# A nanobody against a Kribbella DUF4180 protein

This site posed a mixed chemical problem: exposed tyrosine rings lay beside an acidic loop and open backbone groups, so a binder had to cover nonpolar surface while satisfying polar partners. The target was a DUF4180 domain-containing protein from Kribbella, possibly one domain of it. All structures and binding effects here were computed, and none was measured.

Target: MTDQVVKYGGHVVVAVSPDGPPIKTDQDVVDLIASHYYDEVEWFALPVERLDDAFFGLSSRIAGDIVQRFVMYGHQLAIVGDISHHLADSSNLRAFVDEANRGRQVWFLPDLTTLTERLSA

Starting nanobody: DVQLQESGGGLVQAGGSLRLSCAASGSISSFAQAGWWRQAPGKEREFVARIFSVGIIFLADSVKGRFTISIDSAENTLALQMNRLKPEDTAVYYCFARNERSYWGQGTQVTVSS

The two are predicted to dock like this:
């Protein structure tokens, strides 16, 4: 599978392939953005398959660092997939996800369709 | 609402140079990224150059070594220096800037005669 560029409601989204190594460092984010430098990308939709469990452990700082890196490059981030088992284990993560979904920097959504619907609103 | 306005386009002979400028109604340096795209007649709009506020620059392969992108914070402009111009560089050039929303200029025509 390769990354897919989706244009919906006037928005350009990169649906990142679930196949590939985990995205976890600043360089991983830079490399991802660089691979799409010729597209007018607004949102990167990262499937949960591309994230280690450590991303969902807030004490690791991985989630905050990754989100900040996307914001610094002028991109928004959607984490796409089922994270219910992480949410069951952590009230701090539930609070983080709830707050994130009220903002516009990072969204945690079940699927790409939900992302495209929110962008249409 | 941010307004972007390009200037500096025109007619130039092959091998010549032009400098495009893009003025912003807000601070151009406050955007996470800014850049230039172009559209030739009958073709789709294509990427030319991009500069991120963190200092990283990308150029399309077709313009590497010939074009330079920069931000002049004192004049609040984004610039594209175009050297060794070729007829295939003929296009309307659009300024672009983005944080959470993308802003586009109206475009400036560059015509390179052979």
């Amino acid at each position: 599978m390769t990354d897919q560029v989706v244009k919906y409601g006037g928005h350009v989204v990169v649906a990142v392939s679930p196949d590939g190594p985990p995205i976890k460092t600043d360089q991983d984010v830079v490399d991802l953005i660089a691979s799409h430098y010729y597209d007018e990308v607004e949102w990167f939709a990262l499937p949960v398959e591309r994230l280690d469990d450590a991303f969902f452990g807030l004490s690791s700082r991985i989630a905050g660092d990754i989100v900040q890196r996307f914001v610094m490059y002028g991109h928004q981030l959607a984490i796409v997939g089922d994270i219910s088992h992480h949410l069951a284990d952590s009230s701090n993560l539930r609070a983080f996800v709830d707050e994130a979904n009220r903002g516009r920097q990072v969204w945690f959504l079940p699927d790409l369709t939900t992302l495209t619907e929110r962008l249409s609103a | 609402d941010v307004q972007l306005q390009e200037s500096g386009g025109g007619l130039v002979q092959a091998g010549g140079s032009l400098r495009l400028s893009c003025a912003a109604s807000g601070s151009i340096s406050s955007f996470a990224q800014a850049g230039w795209w172009r559209q030739a007649p009958g073709k789709e709009r294509e990427f030319v150059a991009r500069i991120f506020s963190v200092g990283i620059i990308f150029l399309a392969d077709s313009v590497k070594g010939r074009f330079t992108i920069s931000i002049d914070s004192a004049e609040n402009t984004l610039a594209l220096q175009m050297n060794r111009l070729k007829p295939e560089d003929t296009a309307v050039y659009y300024c672009f800037a983005r944080n959470e929303r993308s802003y586009w200029g109206q475009g400036t025509q560059v015509t390179v005669s052979s």

Numbering runs sequentially along each chain, without an antibody scheme. Every change was made in the nanobody, and each variant was built on and compared with the running best.

## Val54→Thr/Phe58→Gly

Computed binding went down sharply. In CDR2, Val54 had rested against target Tyr73, and Phe58 against target Ala34 and Tyr37. The variant yielded no reliable pose. Both changes removed nonpolar surface, a plausible cause, but their effects could not be separated.

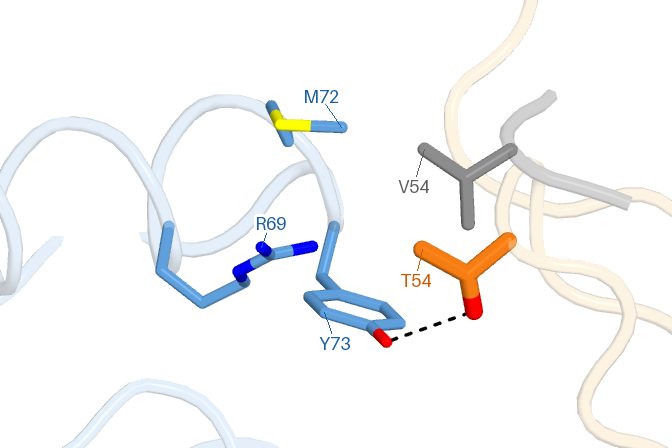
Val54→Thr, with the old side chain gray, the new one orange, and target Arg69, Met72 and Tyr73 blue. Dashes in these pictures mark polar contacts in a single prediction; a bond that most other predictions lack is treated as absent in the text.

## Ser102→Tyr

This CDR3 change was expected to reduce affinity. Serine had hydrogen-bonded to target Glu40, whereas tyrosine lay against that residue and bonded to the target's Val41 backbone. A small hydroxyl side chain apparently suited the acidic loop better than a ring.

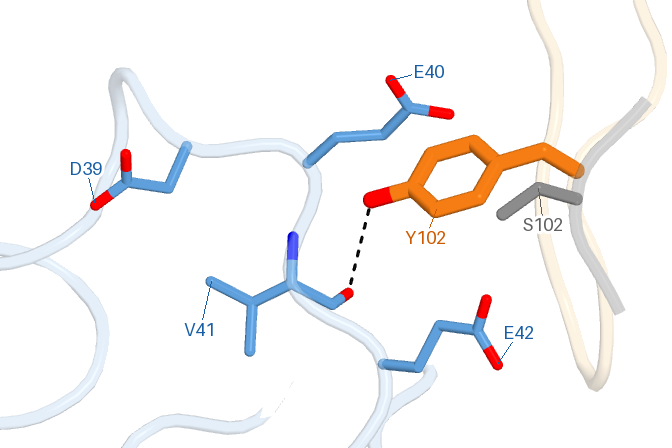
Ser102→Tyr beside target Asp39, Glu40, Val41 and Glu42.

## Phe96→Arg/Ser102→Val

The pair was expected to reduce affinity greatly. Both CDR3 residues had met target Glu40, Phe96 through packing and Ser102 through a hydrogen bond. Arginine offered a complementary charge, but the ring and hydroxyl were gone, and the complex could not be modelled with confidence.

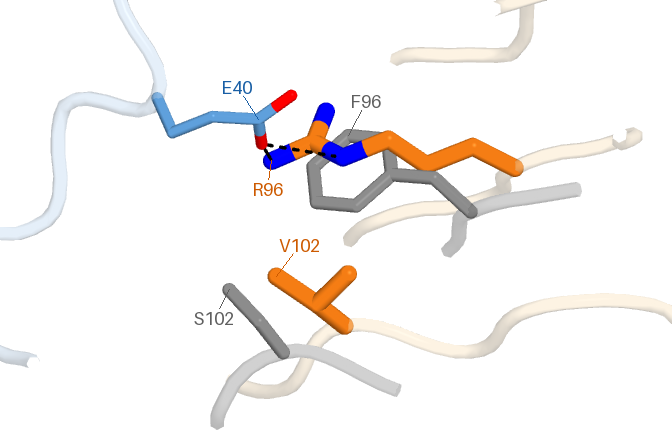
Phe96→Arg/Ser102→Val near target Glu40.

## Phe52→Ile/Phe58→Trp

Here computed binding dropped steeply. The CDR2 rings had covered target Tyr73 (Phe52) and target Ala34 and Tyr37 (Phe58). No dependable pose emerged. Both replacements were hydrophobic, suggesting that shape also mattered at one or both positions.

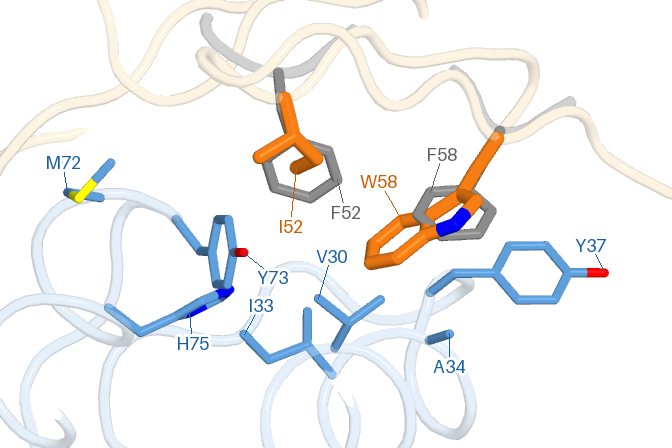
Phe52→Ile/Phe58→Trp with target Ile33, Ala34, Tyr37, Tyr73 and His75.

## Gln33→Leu/Phe52→Met

A large fall in computed binding followed. Gln33 in CDR1 had hydrogen-bonded to the target's Tyr73 backbone and His75, which leucine's side chain could not do. Methionine replaced the ring against target Tyr73 with a flexible chain. The pose became uncertain, and either change could have been responsible.

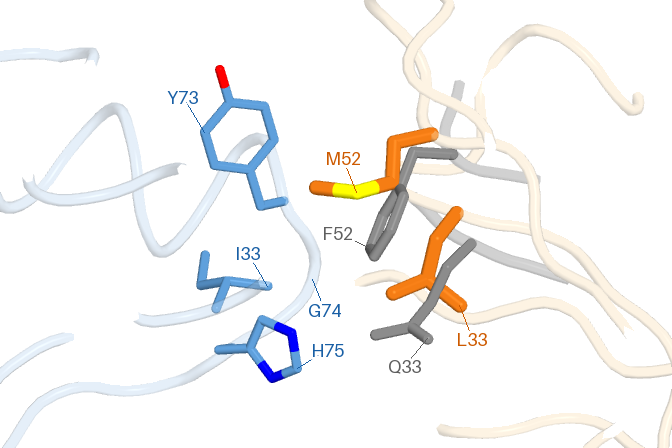
Gln33→Leu/Phe52→Met with target Ile33, Tyr73, Gly74 and His75.

## Phe52→Tyr/Phe58→Tyr

These changes were expected to enhance affinity, and both were carried forward. Tyr52 still lay against target Tyr73, and Tyr58 against target Ala34 and Tyr37. Each kept its ring while adding a hydroxyl, but the unchanged contacts did not explain the gain.

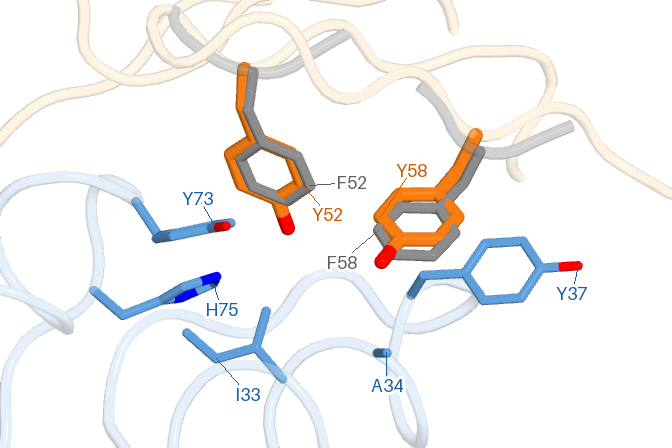
Phe52→Tyr/Phe58→Tyr with target Ile33, Ala34, Tyr37, Tyr73 and His75.

## Ala32→Gly

Computed binding went down. The CDR1 alanine had nestled against target Tyr73, while glycine only grazed target Met72, Tyr73 and Gly74. Nanobody Tyr52 gained contacts with target Ile33 and His75, and Ser53 bonded to the target's Met72 backbone, but these seemingly did not repay the lost methyl group.

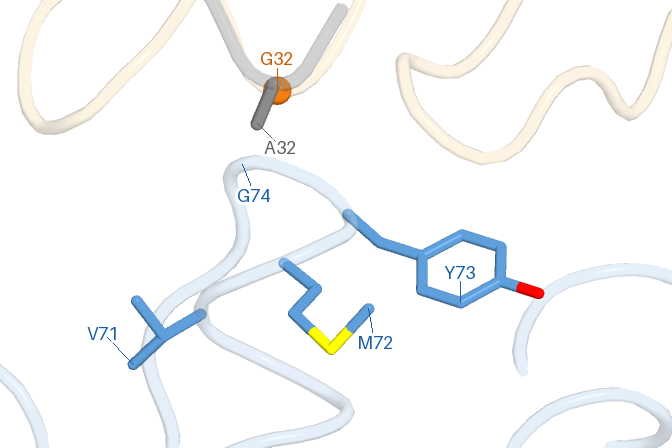
Ala32→Gly beside target Val71, Met72, Tyr73 and Gly74.

## Ser53→Pro/Tyr58→Gln

This variant was expected to reduce affinity substantially. In CDR2, Ser53 had only brushed target Met72, and proline made no lasting contact. Gln58 retained target Tyr37 but lost Ala34. Nanobody Arg98 gained a bond to the target's Glu42 backbone, while Arg50 lost one to the Asp39 backbone. The missing ring was a plausible cause, though proline may also have strained the loop.

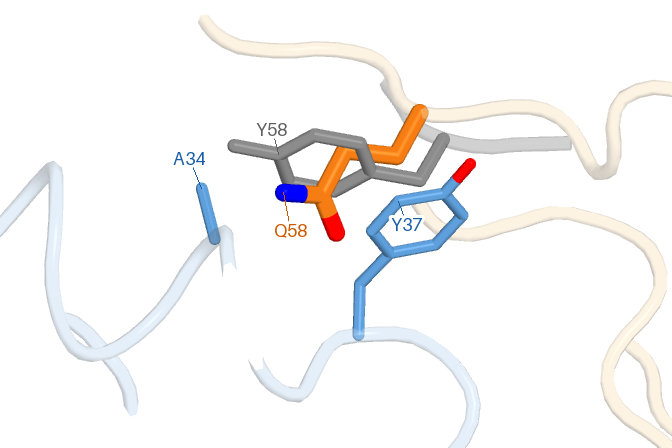
Tyr58→Gln beside target Ala34 and Tyr37.

## Ser53→Thr/Glu100→Asp

Computed binding went up, making this the running best. Thr53 had no persistent target contact. In CDR3, Glu100 had leaned on target Gln76 and Arg104, whereas Asp100 formed a salt bridge and a backbone hydrogen bond with Arg104. Nanobody Tyr52 also gained packing with target Ile33 and His75 and a hydrogen bond to His75. The shorter acid may have placed its charge better, but neither change was tested alone.

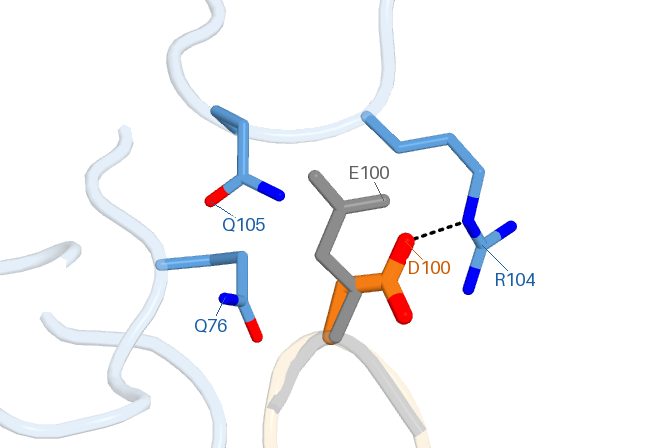
Glu100→Asp with target Gln76, Arg104 and Gln105.

## Tyr58→Ser

On its own, this change sent computed binding far down. Serine still touched target Tyr37 but no longer reached Ala34. Nanobody Gln33 lost its bond to target His75, and Tyr52 its packing with target Ile33 and His75. A hydroxyl could not substitute for the ring, which probably helped seat the neighboring contacts too.

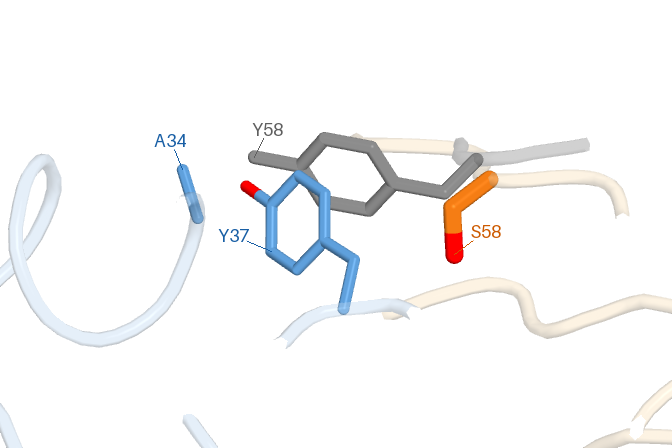
Tyr58→Ser beside target Ala34 and Tyr37.

## Arg50→Lys/Asn99→Glu

Together these were expected to reduce affinity. Arg50 in CDR2 had bonded to the target backbone at Tyr37 and Asp39, but lysine, lacking arginine's broad fork of donors, held only Tyr37. In CDR3, Glu99 lost the backbone bond Asn99 had made to target Gln76. Nanobody Gln33, Tyr52 and Asp100 also shed contacts, so the damage seemed widespread.

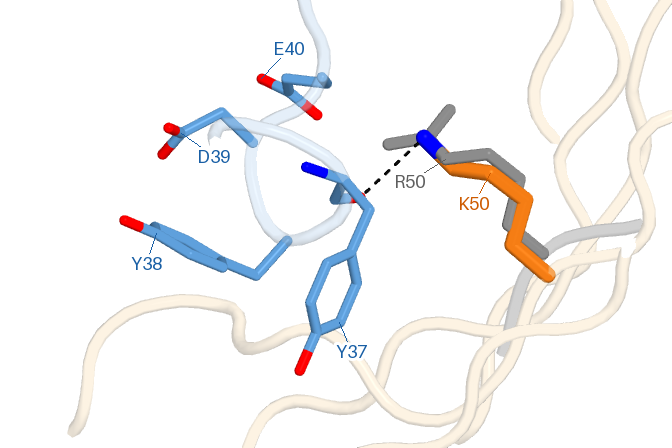
Arg50→Lys with target Tyr37, Tyr38, Asp39 and Glu40.

## Ile56→Pro

Proline was expected to enhance affinity and joined the running best. Like isoleucine, it sat against target Tyr73, so the contacts left the gain unexplained. Proline often packs well against aromatic rings, and it may also have stiffened CDR2 in a useful shape.

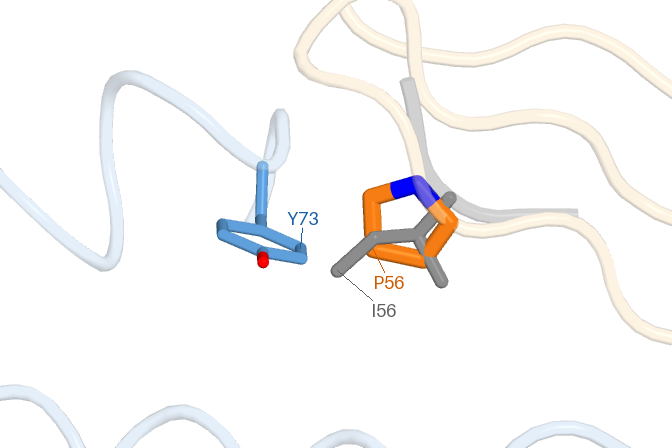
Ile56→Pro beside target Tyr73.

## Ala32→Val/Asp100→Glu

Computed binding went down heavily. Val32 met target Gly74 instead of Tyr73. Glu100 gave up the salt bridge with target Arg104, bonding to target Gln76 and Gln105 instead. Nanobody Gln33 lost bonds to target Gly74 and His75, and Tyr52 lost packing with His75. Crowding at position 32 and the broken salt bridge could both have contributed.

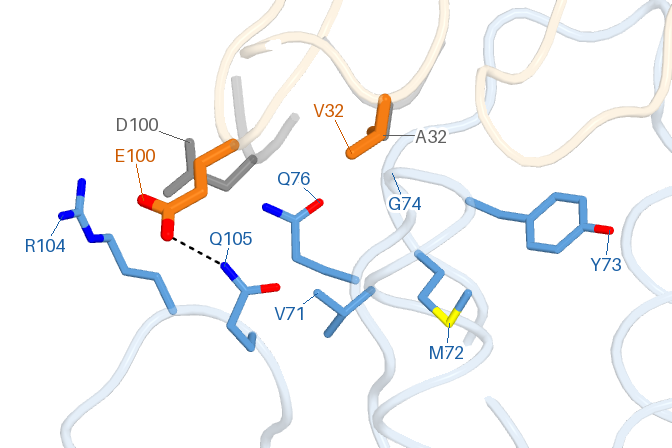
Ala32→Val/Asp100→Glu with target Tyr73, Gly74, Gln76, Arg104 and Gln105.

## Ala32→Tyr

This single change was expected to reduce affinity severely. Tyrosine contacted target Met72 and Gly74 in place of Tyr73. Nanobody Tyr52 lost its packing with target His75, and Asn99 its backbone bond to target Gln76. Taken with glycine and valine, this suggested a space sized for a methyl group.

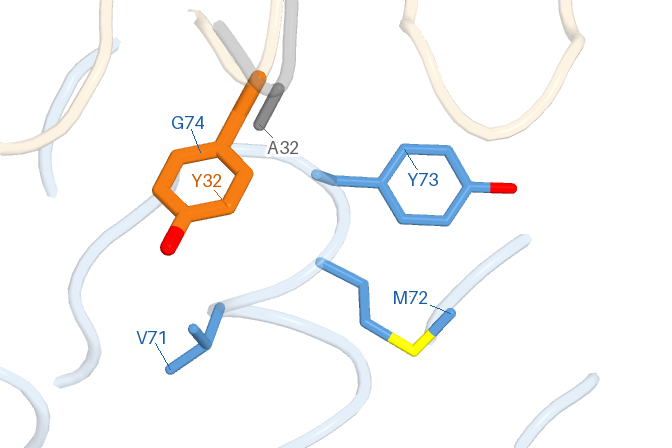
Ala32→Tyr beside target Val71, Met72, Tyr73 and Gly74.

## Asp100→Thr/Arg101→Asn

Computed binding stayed about level, and the running best was retained. Thr100 exchanged the salt bridge with target Arg104 for packing against it and a hydrogen bond to target Gln105. Asn101 removed a positive charge that had sat near Arg104. Lost attraction and relieved repulsion may have cancelled.

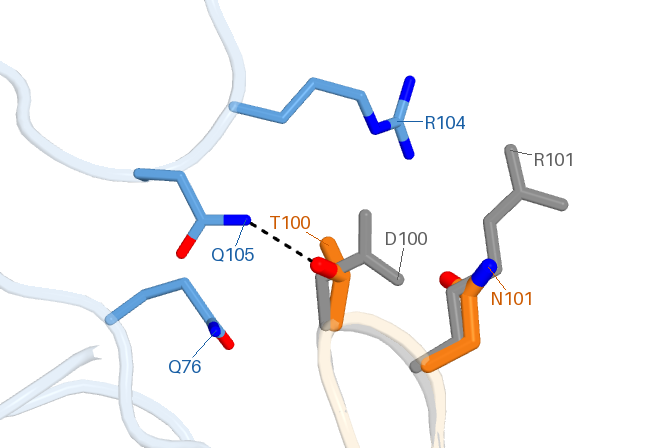
Asp100→Thr/Arg101→Asn with target Gln76, Arg104 and Gln105.

## Tyr58→Phe/Arg98→Gly

The outcome was a steep decline in computed binding, with no trustworthy pose. Tyr58 had covered target Ala34 and Tyr37. Arg98 in CDR3 had formed a salt bridge with target Glu42 and hydrogen bonds to target Gln76 and the Gly74 backbone. Since phenylalanine had served at position 58 in the starting design, losing arginine was the likelier cause, though this was not isolated.

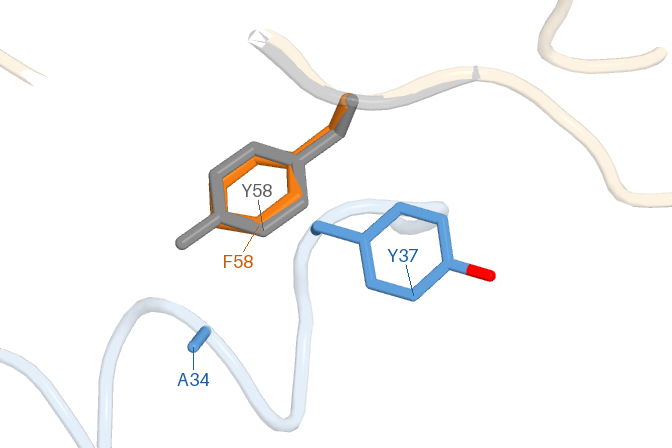
Tyr58→Phe, laid onto the earlier design's pose, beside target Ala34 and Tyr37.

## The best design

The best design carried Phe52→Tyr/Ser53→Thr/Ile56→Pro/Phe58→Tyr/Glu100→Asp. Its computed binding was far above that of the start, and its interface was modelled with confidence.

Final nanobody: DVQLQESGGGLVQAGGSLRLSCAASGSISSFAQAGWWRQAPGKEREFVARIYTVGPIYLADSVKGRFTISIDSAENTLALQMNRLKPEDTAVYYCFARNDRSYWGQGTQVTVSS

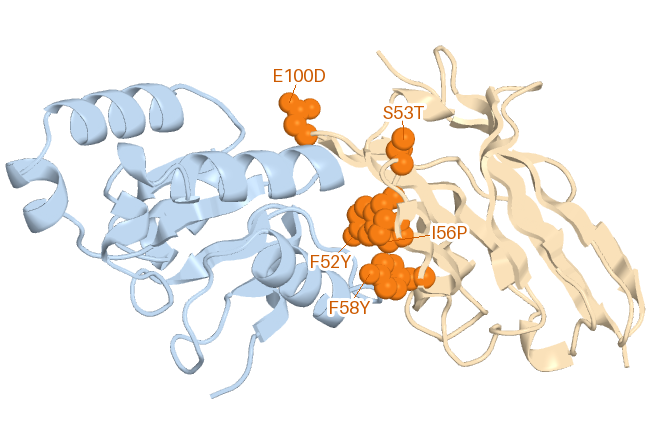
The whole final complex, with the target pale blue, the nanobody pale orange and the changed side chains as orange spheres.

## What the predictions favored

The predictions favored close packing around the target's tyrosines. Target Tyr73 was best served by nanobody Ala32, Tyr52, Val54 and Pro56, with alanine preferred over smaller or larger residues at 32. Target Ala34 and Tyr37 called for a six-membered ring at nanobody position 58, with tyrosine in the best design.

Polar groups were best met by hydrogen-bond donors: nanobody Gln33 for target His75 and nearby backbone, Arg50 for the target's Tyr37 and Asp39 backbone, and Arg98 for target Glu42, Gly74 and Gln76. These roles rested on contacts and paired changes. Along the acidic loop, nanobody Ser102 was preferred to tyrosine, while framework Trp37, Arg45, Phe47 and Trp104 supplied further contacts. Nanobody Asp100 suited target Arg104, although neutral residues at both 100 and 101 did about as well.

The changes to avoid, on these predictions, were bulk at 32 or 102, loss of the rings at 52 or 58, and removal of the donors at 33, 50 or 98.